# Shaping a nanobody against a DUF4377 protein

Our target was a DUF4377 domain-containing protein from Bacteroidota.

Target sequence: MKKMKTILKGAFPVLALAVLTQCTTTPKTTSGDQKTFIVGPQTADCTGVAPMKCLQVKENASENWTNFYSNIEGFTYEPGYEYVLQVKTEKIANPPADGSSIKYTLIKQISKTKK

Starting nanobody, numbered sequentially along the chain: QVQLVESGGGLVQAGGSLRLSCAASGFVFSAYSFGWYRQAPGKQRELVAAIDVNGNTYYADFVKGRFTISRGNAKNTVYLQMNSLSVEDTAVYYCATGIQEGPSSEPKMYWGQGTQVTVSS

Co-folded model of the target and the binder:
Amino acid sequence: MKKMKTILKGAFPVLALAVLTQCTTTPKTTSGDQKTFIVGPQTADCTGVAPMKCLQVKENASENWTNFYSNIEGFTYEPGYEYVLQVKTEKIANPPADGSSIKYTLIKQISKTKK
Amino acid sequence: QVQLVESGGGLVQAGGSLRLSCAASGFVFSAYSFGWYRQAPGKQRELVAAIDVNGNTYYADFVKGRFTISRGNAKNTVYLQMNSLSVEDTAVYYCATGIQEGPSSEPKMYWGQGTQVTVSS
Repeated sequence: MKKMKTILKGAFPVLALAVLTQCTTTPKTTSGDQKTFIVGPQTADCTGVAPMKCLQVKENASENWTNFYSNIEGFTYEPGYEYVLQVKTEKIANPPADGSSIKYTLIKQISKTKK
Repeated sequence: QVQLVESGGGLVQAGGSLRLSCAASGFVFSAYSFGWYRQAPGKQRELVAAIDVNGNTYYADFVKGRFTISRGNAKNTVYLQMNSLSVEDTAVYYCATGIQEGPSSEPKMYWGQGTQVTVSS
């Protein structure tokens, strides 16, 4: 990994102090709310507002599939494939109170593997 | 706050038509499925029609092609066009959605206050 030119120059002793400061100045932002979703190759029957088909989702390989009742904006699902996705999560910011919802937006399709 | 507000109900003669609307606010409308339910006096609330995020529709058997559910994502509104109404369609009609608060939680159901549909012979 011919990193000589990449890392050592920026991290060298003069800038070490600045690095500490940069870590403290990182803005808080909901854009840091990211998750990895594993999406299964088949939908499952589920019951939301009516009988429907739910995507099967888990957040790591060791978990069981769970029904996903929402939508991932920017993601086009094709049955027969297992996907690994990086998704952005956002809570609804304006209205207070009960009934919060989460918006899921595709950041990157990391893989699409035929099963 | 999640709100569903139905409108468009009223008194109509048998064989007539009504169009119900459900205005939704307080959540990401385009991310969820919607349903119309109805409840006649002394009966259990029953599913009439549903529409998913992709626009696929589901109808109860008793609808028999007389009703059409649709959604206007730009207007955050769900519609139920009801044609060929009969006395058996008299009920309070409710708009509903199921909102999942986390990717592995069960959905929580939210209901409007309902709009009365009365079909006279």

Every structure here came from a model, and every effect on binding was predicted from those structures rather than measured.

## Around the target's V49

We began with G35T, in the nanobody's CDR1, and computed binding went down. G35 had only grazed the target's V49, and with threonine there the binder could not be placed reliably, so we had no new contacts to inspect. Glycine has no side chain, and one reasonable inference was that this spot had no room for one.

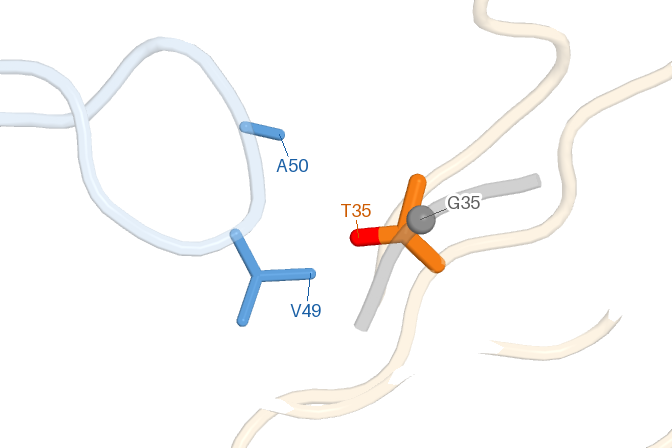
G35T beside target V49 and A50, with the old side chain in gray, the new one in orange and the target's residues in blue. Here and below, any dashes link polar atoms that lie close in one sampled model; some don't hold up in repeat predictions, and the text doesn't count them.

The second trial, M109H in CDR3, gave a poorer predicted binder. The methionine had rested against the same target valine, V49, whereas the histidine variant found no dependable position. A flexible, nonpolar chain probably suited the valine better than a rigid, polar ring. We stayed with the starting design.

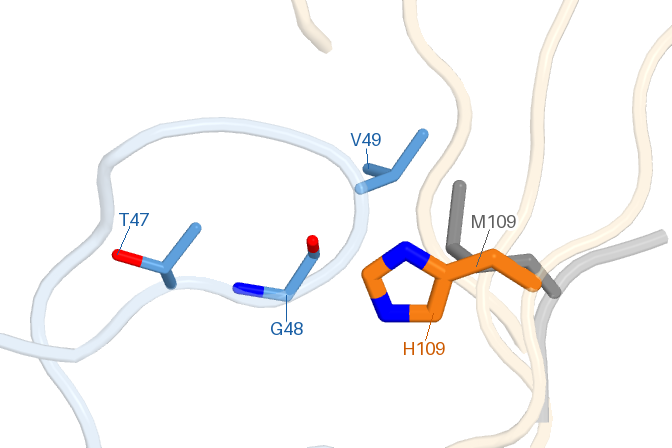
M109H with target T47, G48 and V49.

## CDR1 and the neighboring CDR3 loop

Next came F27W in CDR1, which left computed binding about where it was. The phenylalanine had brushed target I92 and S101, and the tryptophan held no consistent contact. Elsewhere, binder Y58 met target P51, while binder Q100 and E101 gained hydrogen bonds to target S70 and the S100 backbone, respectively. Binder S104 came away from target T66. These shifts brought no net benefit, and F27 stayed.

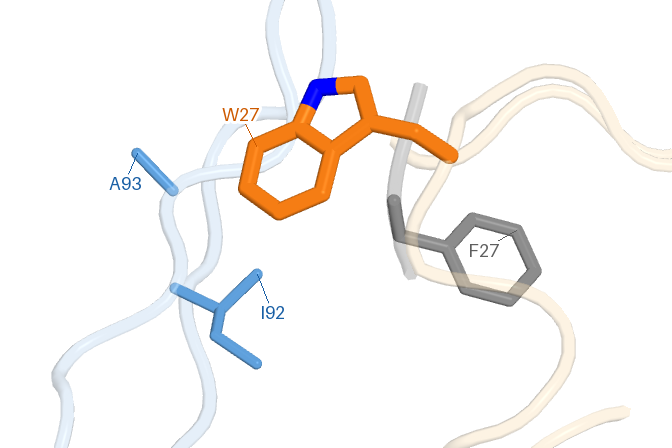
F27W near target I92 and A93, with the old binder laid onto the new pose.

With S33Q, also in CDR1, the modelled interface improved. The short serine had scarcely reached target V49 and M52. Glutamine lay against target V49 and A50 and hydrogen-bonded to their backbone, and a backbone hydrogen bond also appeared between binder Q1 and target N94. Why would a polar side chain suit such a greasy loop? Even nonpolar residues have polar backbone groups, and glutamine apparently had the length to reach them. This became the best design so far.

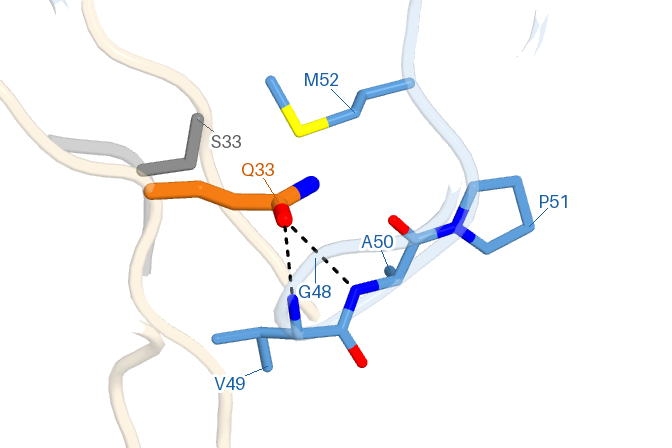
S33Q alongside the target stretch from G48 to M52.

On that background we tried A31W in CDR1, and it was predicted to impair binding. Alanine had sat at the fringe of target Y69, S70 and N71, but tryptophan leaned on target K91, I92 and K103. Binder Y32 gained contact with target I92 and a hydrogen bond to S101, and binder Q100 bonded to target S70. However, binder V28 lost its backbone hydrogen bond to target S101 and its contact with K103, and the bond from binder Q1 to target N94 went too. The bulky ring may have displaced more useful interactions than it created.

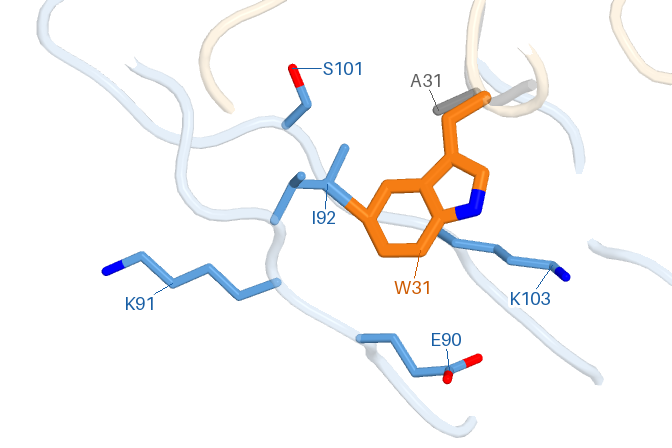
A31W with target K91, I92 and K103 among the residues drawn, and the old binder laid onto the new pose.

K108R, in CDR3, made no real difference to computed binding. Lysine had only skimmed target D98, and arginine, despite the same positive charge, found no lasting partner. The binder's Q1 bond to target N94 vanished again, which suggested that it mattered little. We kept the lysine.

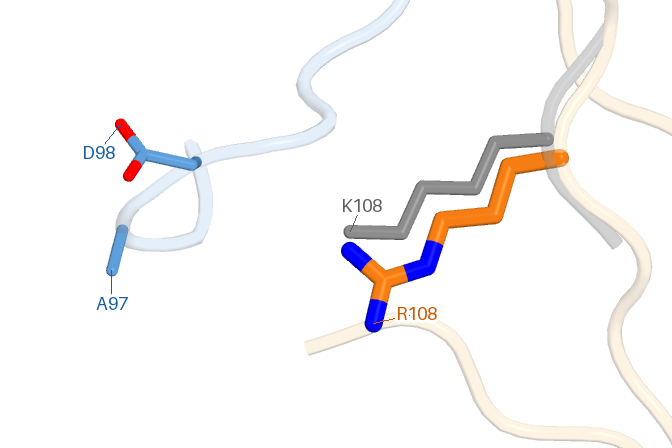
K108R near target A97 and D98.

Back in CDR1, Y32L made the modelled interface deteriorate. Tyrosine had lain against target S70, while leucine kept no regular contact. Binder V28 also let go of target S101 and K103, and binder Q1 of target N94. The aromatic ring may have helped seat this whole stretch of the loop.

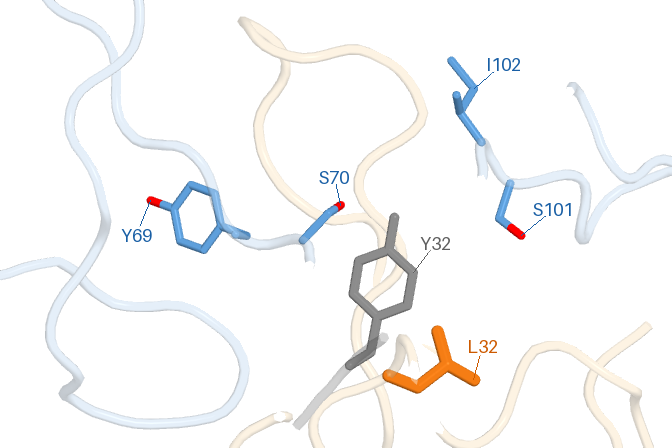
Y32L among target Y69, S70, S101 and I102.

The next trial was G35S in CDR1, and computed binding went down sharply. Where glycine had lightly touched target V49, serine left us without a trustworthy model of the complex. Serine is smaller than threonine yet fared worse against its own parent, so bulk alone seemed an incomplete explanation. Glycine's backbone freedom might also have mattered.

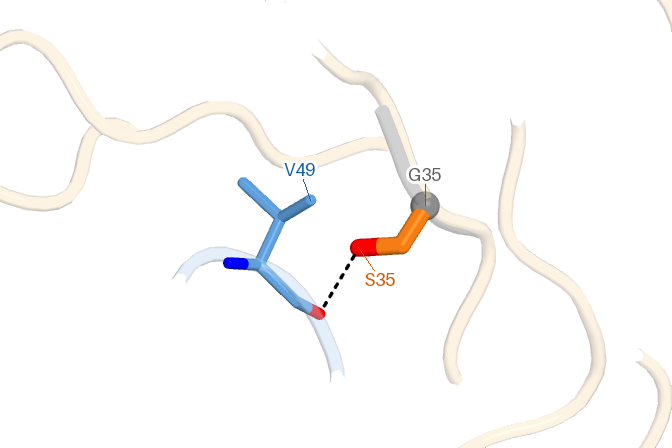
G35S next to target V49.

Y32R, again in CDR1, produced a far poorer predicted binder. The tyrosine that had met target S70 gave way to a long, charged chain, and no reliable arrangement emerged. Taken with leucine, this pointed to a preference for tyrosine's ring, though there were no new contacts to confirm it.

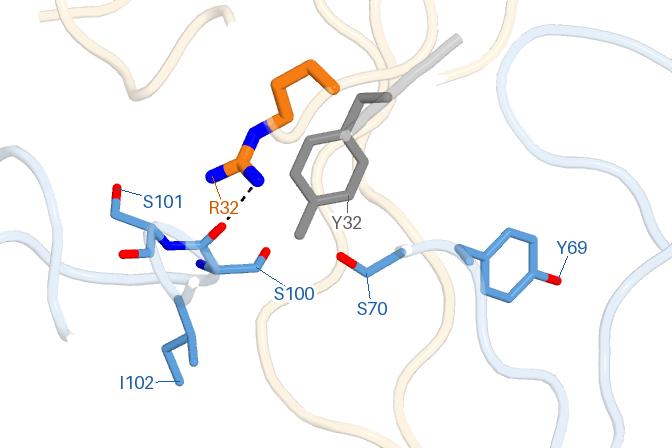
Y32R with target Y69, S70 and S100 through I102.

We then came to V28I+E106Y, spanning CDR1 and CDR3, and computed binding held roughly level. Isoleucine preserved valine's contacts with target I92, K103 and S101 and added I102. At binder position 106, glutamate had hardly met target Y69, whereas tyrosine settled against it and hydrogen-bonded to the target's T47 backbone. Binder A31 gained a backbone hydrogen bond to target S70, but binder Y32 lost its contact there, and binder Q1 parted from target N94. Gains and losses may have cancelled, and neither mutation was retained.

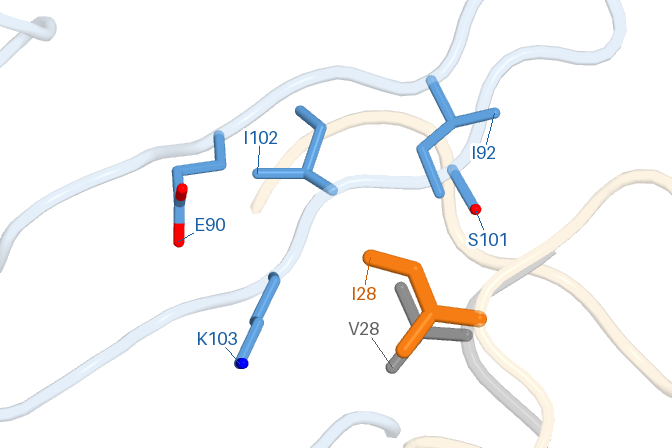
V28I, from V28I+E106Y, with target E90, I92, S101, I102 and K103.

Another pair in the same loops, A31K+E106R, was predicted to impair binding severely. Both original residues had sat at the edge of target Y69, with the alanine also near S70 and N71. The variant could not be positioned with any certainty. Added bulk or positive charge might have been responsible, but we could not single out either mutation. The S33Q variant remained the best design so far.

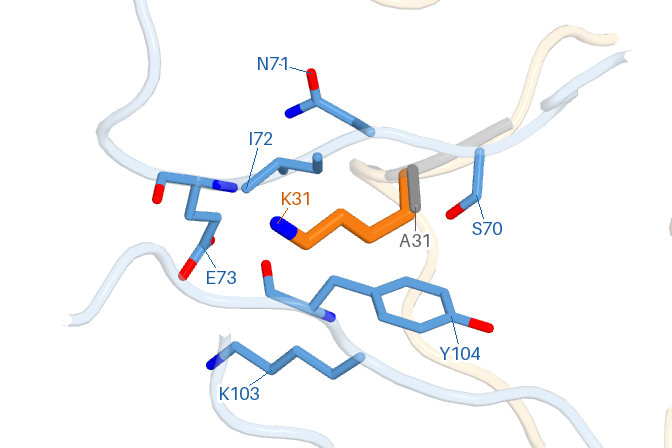
A31K, from A31K+E106R, near target S70, N71 and K103, with the variant laid onto the earlier design's pose.

## Facing the target's G48 to M52 stretch

With G98A in CDR3, computed binding went up. Glycine had made only glancing contact with target V49, and alanine nestled against target G48. The binder's Q1 bond to target N94 was lost, evidently at little cost. The added methyl group plausibly filled a small gap, and it may also have stiffened the base of the loop. We carried G98A forward with S33Q.

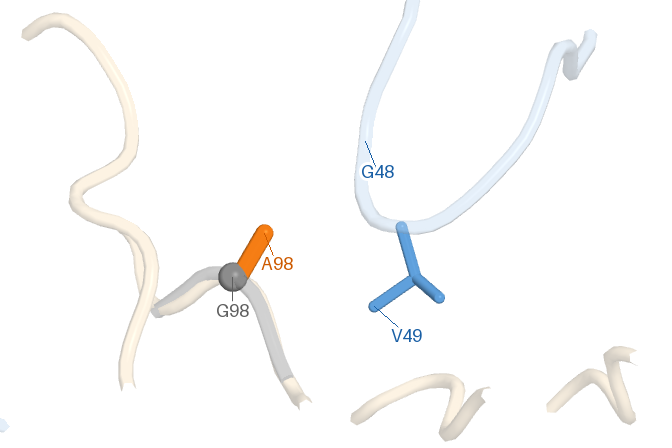
G98A beside target G48 and V49.

Y32L+A50M changed CDR1 and CDR2 together, and the modelled interface deteriorated. Binder residue 32 swapped its contact with target S70 for one with S101. The binder's A50 had been only marginally in touch with target V49 and A50, and methionine now pressed on that target alanine. Binder A98 gained target V49, while binder V28 lost target K103. Y32L had been unfavorable alone and was the natural suspect, but A50M was never tested separately. Both were set aside.

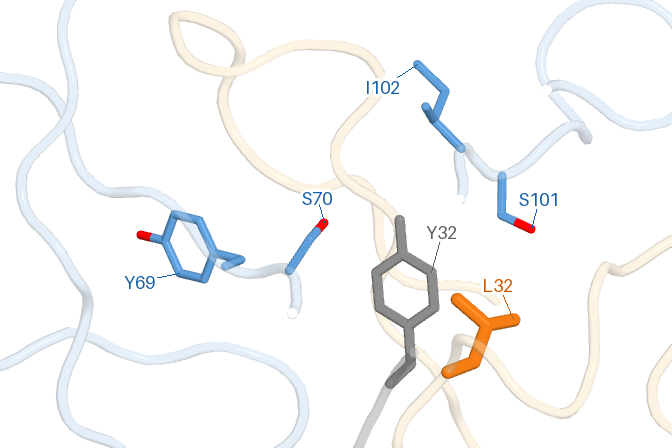
Y32L, from Y32L+A50M, with target Y69, S70, S101 and I102.

F34M, in CDR1, yielded a better predicted binder. Its own contacts did not explain this, since phenylalanine and methionine both merely grazed target V49. The changes lay elsewhere: binder Q33 gained a hydrogen bond to the backbone of target P51, binder Y37 closed against target V49, and binder Y58 against target P51. This position usually points into a nanobody's core, so a more pliable side chain may have let its neighbors settle. F34M joined the best design so far.

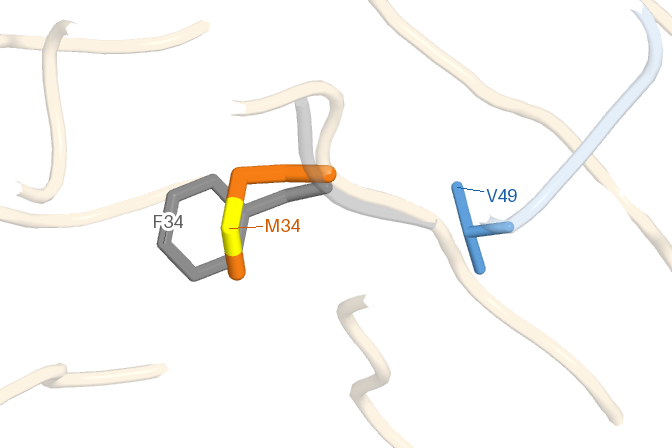
F34M near target V49.

## The CDR3 tip and the CDR2 flank

At the tip of CDR3, S104G left the modelled interface about as good as before. Serine and glycine each made only faint contact with target T66. Next door, binder P103 lost its backbone hydrogen bond to target T66 and its contact with F68, and the contacts did not reveal why that cost so little. The mutation was not kept.

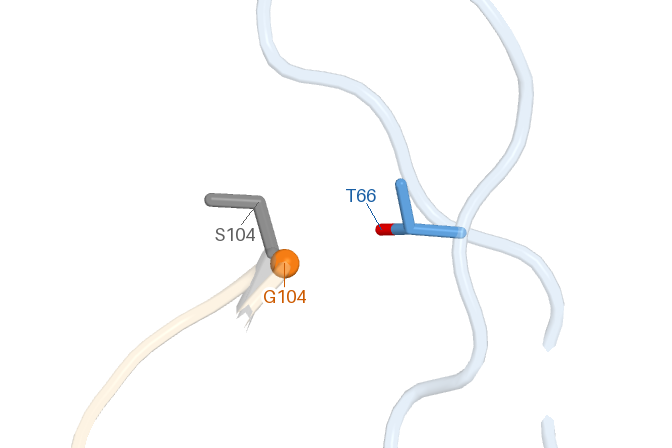
S104G beside target T66.

Y58Q+S104Q, in CDR2 and CDR3, was predicted to improve binding. Binder Y58 had leaned on target P51, and glutamine instead hydrogen-bonded to that proline's backbone. At binder position 104, a faint touch on target T66 gave way to a hydrogen bond with target E63. Binder V53 lost contact with target N71. Both amides apparently had the reach to find a polar partner, but since they arrived together, neither could take the credit alone. Both were kept.

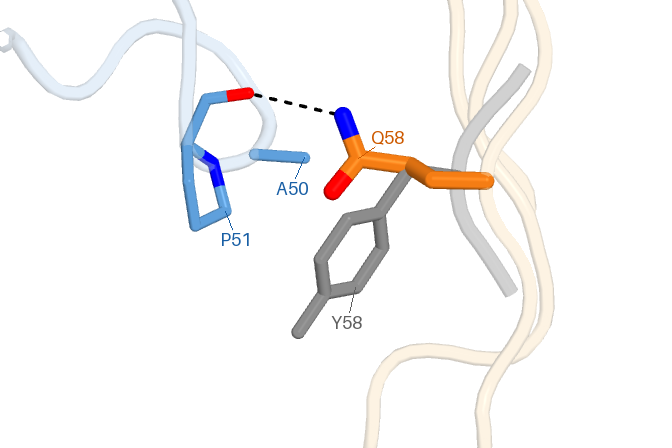
Y58Q, from Y58Q+S104Q, with target A50 and P51.

## The interface as a whole

The best design overall was S33Q+F34M+Y58Q+G98A+S104Q, a far better predicted binder than the start, with a confidently modelled interface.

Its sequence was: QVQLVESGGGLVQAGGSLRLSCAASGFVFSAYQMGWYRQAPGKQRELVAAIDVNGNTQYADFVKGRFTISRGNAKNTVYLQMNSLSVEDTAVYYCATAIQEGPQSEPKMYWGQGTQVTVSS

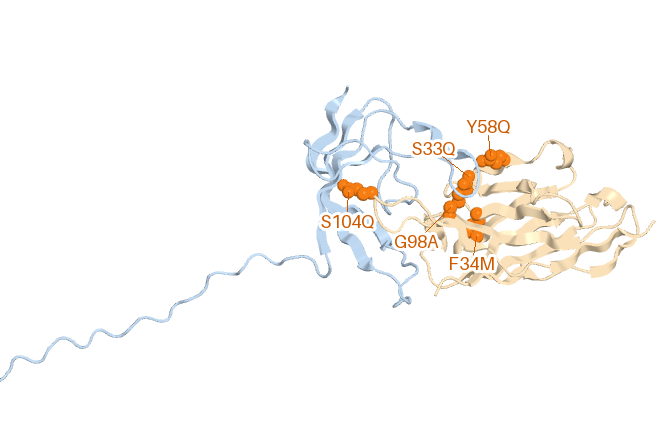
The whole final complex, with the target in pale blue, the binder in pale orange and the side chains that differ from the start as orange spheres.

So what did this target want from a binder? Along its G48 to M52 stretch, the predictions favored hydrogen bonds to the backbone, surrounded by close nonpolar contact. Binder Q33, Y37 and Q58 supplied the bonds, and binder L47, A98 and M109 supplied the nonpolar surface. Behind them, methionine was preferred to phenylalanine at binder position 34.

On the rest of the site, the favored design set a branched, nonpolar V28 against target I92 and K103, and an aromatic Y32 against target Y69 and S70. In CDR3, binder Q100 bonded to the backbone of target N67 and Y69, while binder P103 covered target F37 and F68 and binder P107 met target Y69. The binder's polar E101 and Q104 reached target S100 and E63, respectively.

The predictions argued against giving binder G35 even a small polar side chain, trading Y32 for leucine or arginine, or putting histidine at 109. They also disfavored tryptophan at 31 and positive charges at 31 and 106 together. Extra contacts were not enough in themselves, and the predictions favored modestly sized side chains that reached a backbone group or filled a small gap while leaving CDR1 seated on the target.